Biochemist: The target is large ribosomal subunit protein bL25 from Paenibacillus: MTSKRSSVQLEAEVRNEFTRASRRTIRENGGVPAVVYGAGIESIPVTVDLKEAAKLFYKGRSESFKLNIQGSESLPVLIKDVQQRAGKVVHVDFLHISMNKPVRVTIPVSYQGEAVGTKNGGTLQTQVTELEVEGLPGDLPSSIEADISALDVGDKLTVGDLQIPEKITLHAEDEEVLASVIVPRLVEDTEPQEETGEEDAEAGSDSAEEEPQE

Our starting design is a 66-residue minibinder: DEDFREMMRDFMRKFNQLMEEEQREFIREFRRAIGGEYDELEMIIQLWFTLEDFMKRLERRYRRQQ

In silico complex, binder last:
């Protein structure tokens, strides 16, 4: 039976060349240039395998793992930053962490529910995809959940409306808008025969169709 | 590989959240970005990151419209 472990590890090799040409060669060979820095260590430039590291990219920045640096020690790290161009990963920052010290990381906002306003002809517009949080590595959530179920047309959700875990701190203004339900602007000239009575055409609808009257 | 299957499922979930016109815009952008022969796993990685960047640019676009 194959053993499945919950701990995640990533192998890294120390780099000793830092030119653009050396970084290009690393990437052409399936690697990603990276750096490890943080609590109690000097910066360590490394290379990791892209395919192995990719298993960690989509999990977000709150998931810690072990970075095994060849010829050195294994360090507990988070992914601090991933630089990409046209979808290709060009560089990674790993943050060395201590479970006893707070870290400041950016985590995604997960919008939960289905806004009432979208059933009433509105369009949900999310203005914030990530929020910066601070807390102990073991207390960091994988995402900040934001319930949008009660948003009707014209409503907005702000940072102050969030329910956040008590052990973490958000670094954002309470008034910052996360999401809103708006009526999309219609820029087309509606036909003069468009019905404009008590029930106006709503944004996001096709307004060009009219019933012919013969 | 199960991890790449999870990455692809996450991509599909996010992609399916886009409106049809946005999906077509993404496909055109991704086709322009890729070239030459690919390793299948590297293409999945590129697809995921391209979508993440595309979604951030869409959100910035919508903020400007307010």
């Amino acid at each position: 039976m194959t053993s499945k472990r919950s701990s995640v590890q990533l192998e890294a090799e120390v780099r000793n060349e830092f030119t653009r040409a050396s970084r290009r060669t690393i990437r052409e060979n399936g690697g990603v240039p990276a750096v490890v820095y943080g609590a109690g260590i000097e910066s360590i430039p490394v290379t990791v395998d892209l395919k192995e590291a990719a298993k960690l990219f989509y999990k977000g920045r709150s998931e810690s793992f072990k970075l095994n640096i060849q010829g050195s020690e294994s360090l507990p790290v988070l992914i601090k930053d991933v630089q990409q161009r046209a979808g290709k990963v060009v560089h990674v920052d790993f943050l060395h962490i201590s479970m006893n010290k707070p870290v400041r990381v950016t985590i995604p906002v997960s919008y939960q529910g289905e806004a009432v306003g979208t059933k009433n002809g509105g369009t949900l517009q999310t203005q914030v995809t990530e929020l910066e949080v601070e807390g102990l590595p073991g207390d960091l959530p994988s995402s900040i959940e934001a319930d949008i179920s009660a948003l009707d047309v014209g409503d907005k959700l702000t940072v102050g409306d969030l329910q956040i875990p008590e052990k973490i701190t958000l670094h954002a203004e309470d008034e910052e808008v996360l999401a809103s339900v708006i009526v999309p602007r219609l820029v087309e000239d509606t036909e003069p025969q468009e019905e404009t009575g008590e029930e106006d055409a709503e944004a996001g609808s096709d307004s060009a169709e009219e019933e012919p009257q013969e | 590989d199960e991890d790449f299957r999870e990455m692809m499922r996450d991509f599909m979930r996010k992609f399916n959240q886009l409106m049809e016109e946005e999906q077509r815009e993404f496909i055109r952008e991704f086709r322009r970005a890729i070239g030459g022969e690919y390793d299948e796993l590297e293409m999945i990685i590129q697809l995921w990151f391209t979508l993440e960047d595309f979604m951030k640019r869409l959100e910035r676009r919508y903020r400007r419209q307010q």

How does it sit?

Structural biologist: The structures are computed, so every binding effect is a prediction, not a measurement. The binder's first and third helices lie against a helical stretch of the target, L50 to Y58. The third also crosses target V82 to V89, then reaches target Q125 to E130.

Biochemist: In the binder's first helix, D3 rests against target K55. What's the likely effect of D3Y?

Structural biologist: Likely a loss in binding. No reliable pose emerges. A small acidic side chain probably suits the neighboring lysine better than a bulky ring.

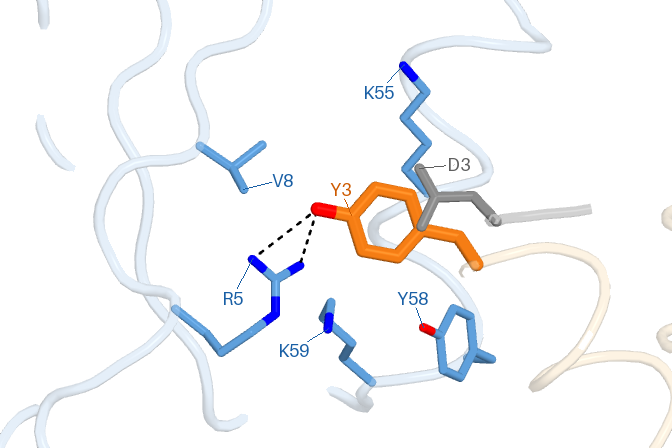
D3Y near target K55, Y58 and K59, with the old side chain gray, the new one orange and target residues blue. In every panel, a dashed line is a polar contact in that particular model; a bond that most other predictions lack is treated as absent in the text.

Biochemist: On the same helix, M7 touches target A54 and Y58. Does M7G strengthen binding?

Structural biologist: No, predicted binding gets weaker, and the binder's placement is uncertain. Glycine removes the nonpolar side chain and may also loosen the helix.

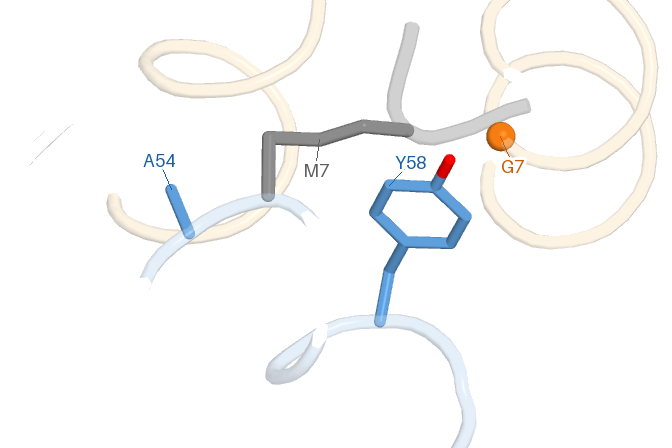
M7G beside target A54 and Y58.

Biochemist: Weaker or stronger with M7F, at that same contact?

Structural biologist: Weaker in the prediction, again without a dependable pose. Since both glycine and phenylalanine lose, methionine's combination of reach and flexibility may matter.

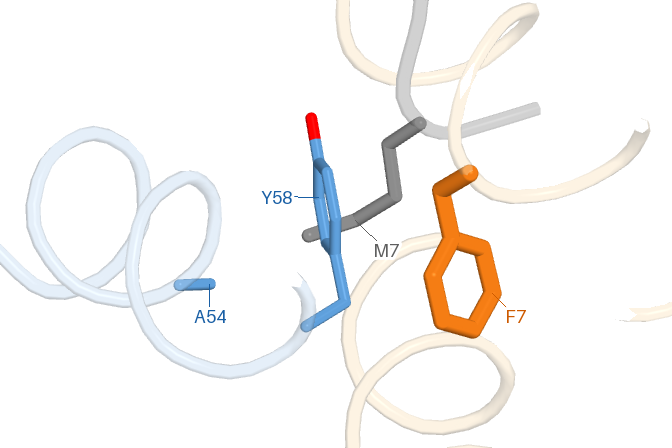
M7F beside target A54 and Y58.

Biochemist: In the binder's third helix, I45 meets target L50 and A54. What should I expect from I45F?

Structural biologist: Likely weaker binding. The new contacts are unclear, but the ring may be too large for this nonpolar spot.

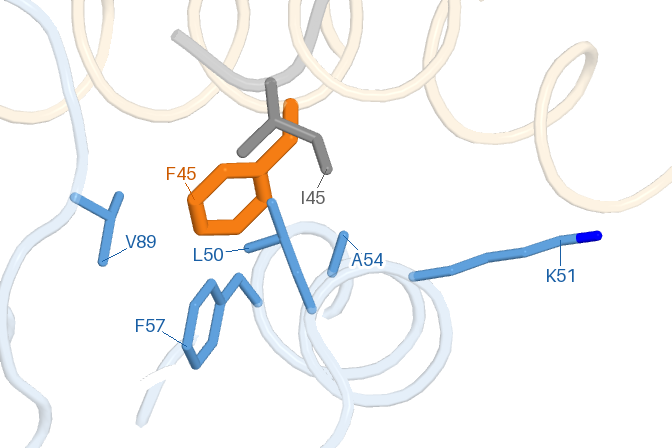
I45F among target L50, K51, A54, F57 and V89.

Biochemist: One turn along, binder F49 nestles among target F57, V82, Q84, G87 and V89. Does F49L improve binding?

Structural biologist: No, modelled binding weakens, with no convincing arrangement of the pair. Leucine is still hydrophobic, but probably cannot cover this broad patch as the ring does.

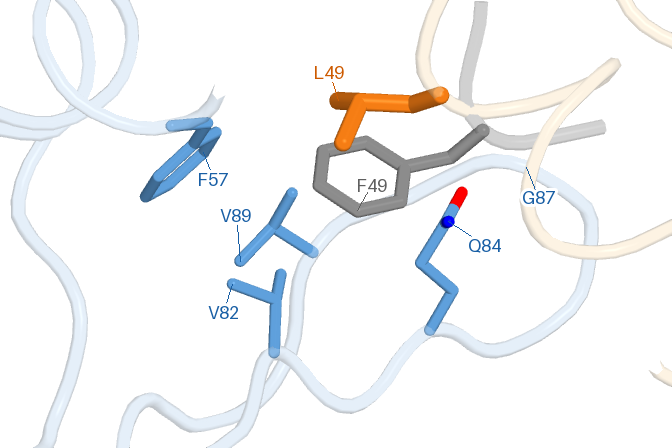
F49L among target F57, V82, Q84, G87 and V89.

Biochemist: Binder E42, early in that helix, lies against target K51. Weaker or stronger with E42Q?

Structural biologist: Predicted weaker, and the docking is uncertain. Glutamine keeps roughly the shape but drops the charge, suggesting that attraction to the lysine helps.

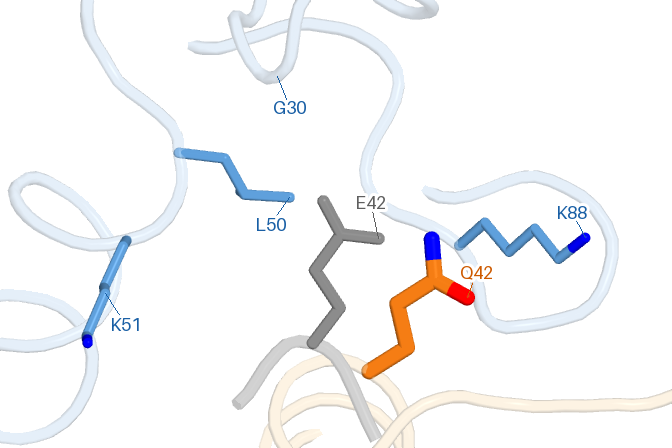
E42Q near target L50, K51 and K88.

Biochemist: Back in the binder's first helix, F4 contacts target K51, A54 and K55. What's the likely effect of F4N?

Structural biologist: Likely a loss, with no trustworthy pose. Lysines have long nonpolar stems, which a ring presumably covers better than small, polar asparagine.

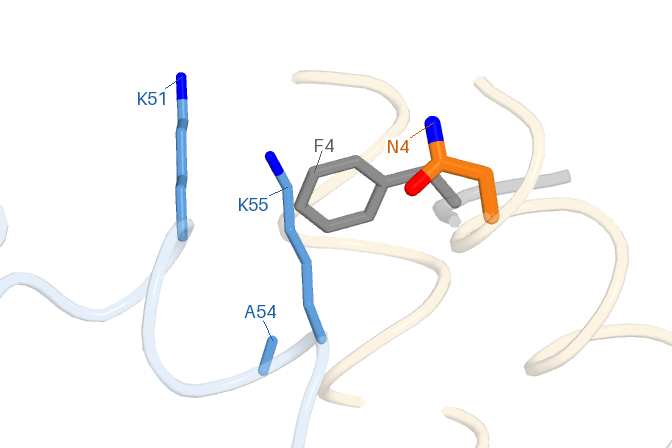
F4N beside target K51, A54 and K55.

Biochemist: Late in the binder's third helix, R63 only grazes target Q127 and V128. Does R63P strengthen binding?

Structural biologist: No, binding is expected to weaken, and the placement is unresolved. With so little contact to lose, the likelier cause is proline disrupting the helix.

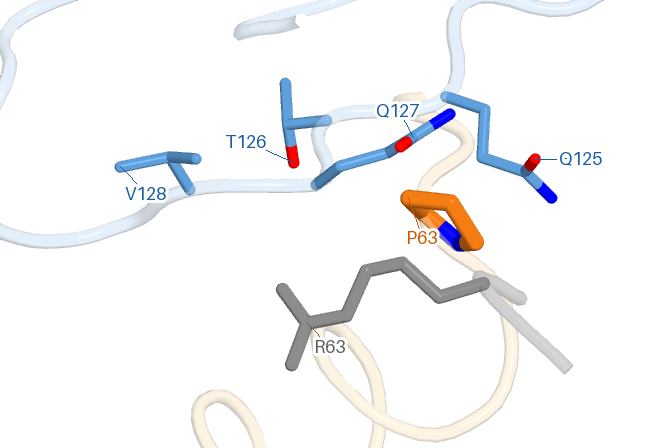
R63P, laid onto the earlier design's pose, near target Q127 and V128.

Biochemist: D1, at the binder's tip, forms a salt bridge with target K55. Weaker or stronger with D1A?

Structural biologist: Weaker, as computed, with no clear pose. Alanine cannot form that bridge, which may explain the loss.

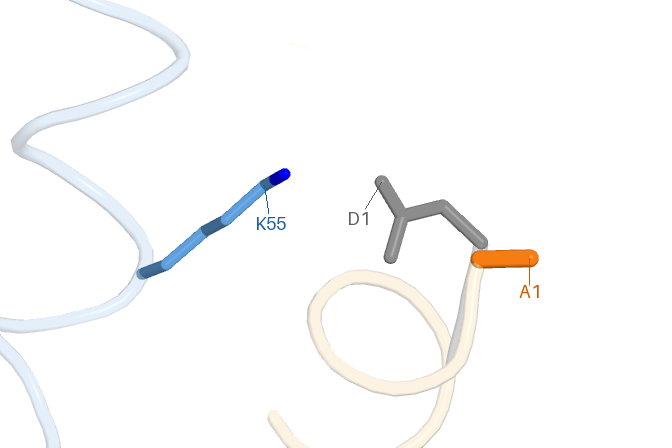
D1A, laid onto the earlier design's pose, beside target K55.

Biochemist: Midway along the binder's third helix, D53 hydrogen-bonds to target Q84. What is D53N likely to do?

Structural biologist: Likely reduce binding, so the start remains the working design. Asparagine can also hydrogen-bond, and without a reliable pose the loss is unexplained.

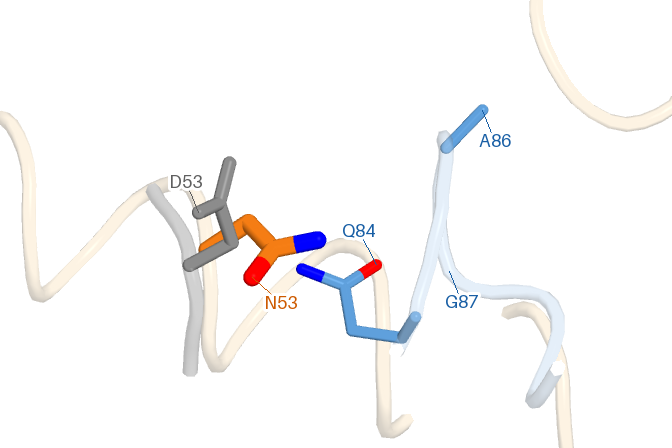
D53N, laid onto the earlier design's pose, near target Q84, A86 and G87.

Biochemist: On that helix, Q46 hydrogen-bonds to the backbone of target A86 and touches target G87 and K88. Does Q46I strengthen binding?

Structural biologist: Yes, predicted binding strengthens, and Q46I enters the working design. Isoleucine loses the hydrogen bond but still meets target G87 and K88, while binder I45 gains contact with target K51. Nonpolar packing seems worth more here than that bond.

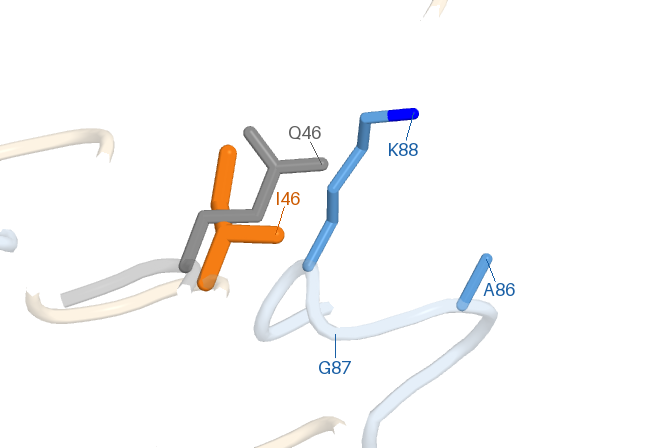
Q46I beside target A86, G87 and K88.

Biochemist: In this working design, the terminal Q66 hydrogen-bonds to target Q127. Weaker or stronger with Q66F?

Structural biologist: Neither, by prediction, so Q66 stays. The ring only brushes target Q127, while binder M55 picks up target T129. Those changes may offset each other.

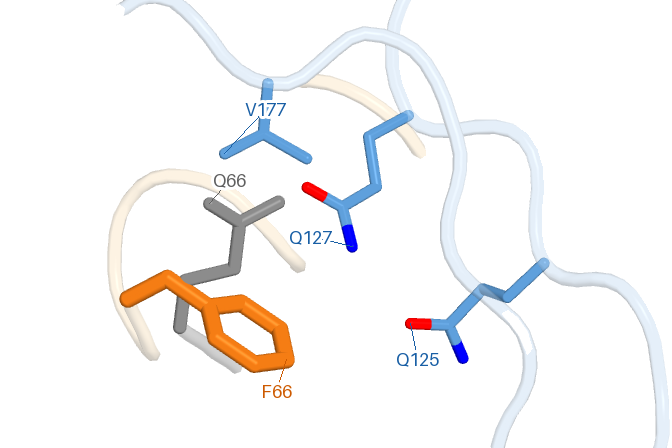
Q66F near target Q125, Q127 and V177.

Biochemist: Next door, binder Q65 hardly reaches target Q125. What's the likely effect of Q65N?

Structural biologist: Likely no real change, and the edit is not kept. The shorter asparagine makes no consistent contact, but there was probably little to lose.

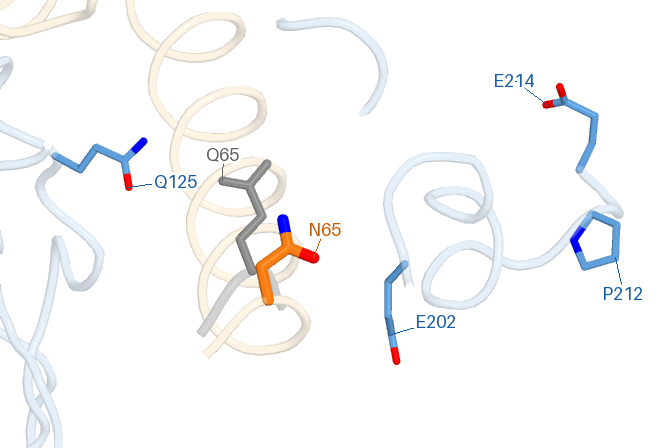
Q65N with target Q125, E202, P212 and E214.

Biochemist: W48, in the binder's third helix, leans on target Y58. Does W48L tighten binding?

Structural biologist: No, predicted binding is far weaker in this trial, and no credible pose remains. Leucine probably cannot replace tryptophan's broad aromatic face against the tyrosine. W48 stays.

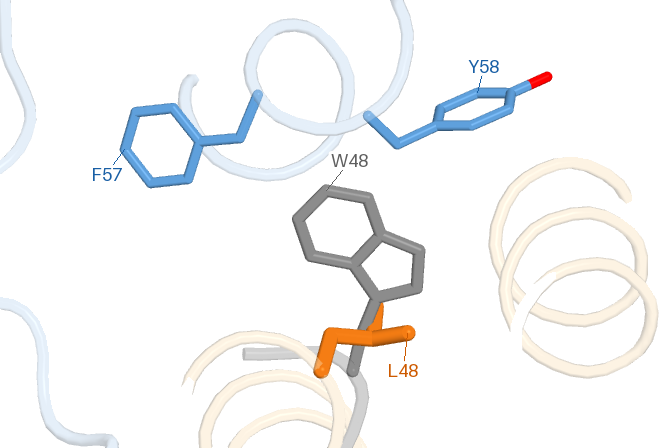
W48L beside target F57 and Y58.

Biochemist: Farther along, binder E59 touches target Q127 and hydrogen-bonds to the backbone and side chain of target T129. Weaker or stronger with E59A?

Structural biologist: Much stronger in the prediction, so it joins Q46I in the working design. Alanine loses those bonds but still touches target Q127, and binder R63 now packs there too. A small, helix-favoring residue may let the helix settle against this loop without the cost of partly burying a charge.

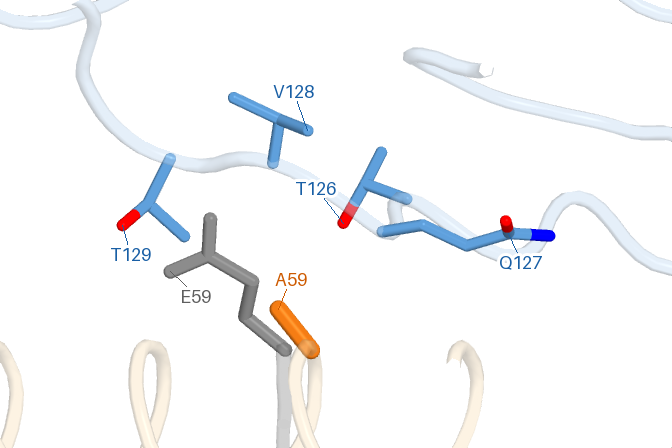
E59A beside target T126, Q127, V128 and T129.

Biochemist: Binder T50, on the same helix, just skims target A86 and G87. What would you expect from T50Y?

Structural biologist: Likely a gain in binding, and the edit is kept. Tyrosine packs against both loop residues, probably because its ring reaches surface that threonine leaves uncovered.

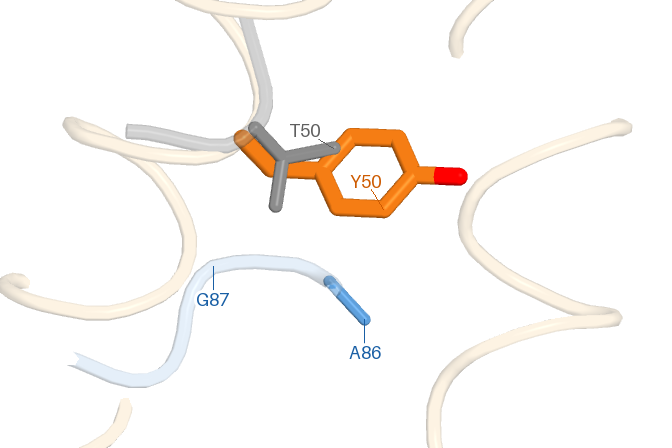
T50Y beside target A86 and G87.

Biochemist: Which design comes out best overall?

Structural biologist: Q46I+E59A+T50Y, with a confidently modelled interface and far stronger predicted binding than the start: DEDFREMMRDFMRKFNQLMEEEQREFIREFRRAIGGEYDELEMIIILWFYLEDFMKRLARRYRRQQ

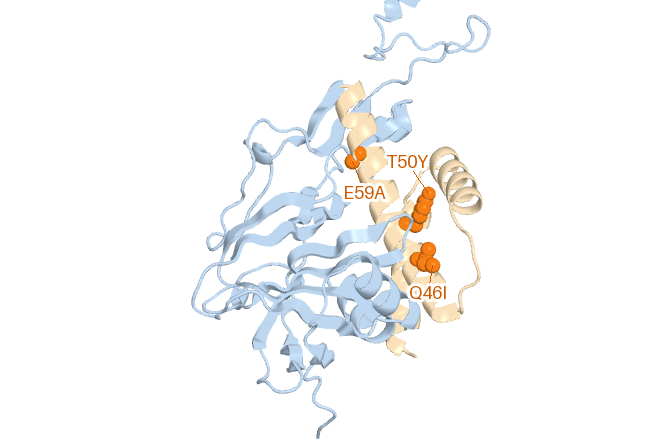
The whole final complex, with the target pale blue, the binder pale orange and side chains that differ from the start as orange spheres.

Biochemist: So what does this target want from a binder?

Structural biologist: The predictions favor a fitted nonpolar core. Against the target's helical stretch, that means aromatic binder F4 and W48, flexible M7 and branched I45. Against target V82 to V89, it means aromatic binder F49 and Y50, plus nonpolar I46. Beside target Q127, they favor small binder A59 on an unbroken helix.

They also favor keeping binder D1, D3 and E42 acidic near the target's lysines, and binder D53 opposite target Q84. Read those preferences cautiously: every losing edit to the start left its pose uncertain, so that interface may simply be fragile.

Avoid shrinking the core aromatics, putting phenylalanine at binder positions 7 or 45, or introducing glycine or proline into the contacting helices. And don't preserve a hydrogen bond for its own sake, since the predictions at binder positions 46 and 59 favor nonpolar packing instead.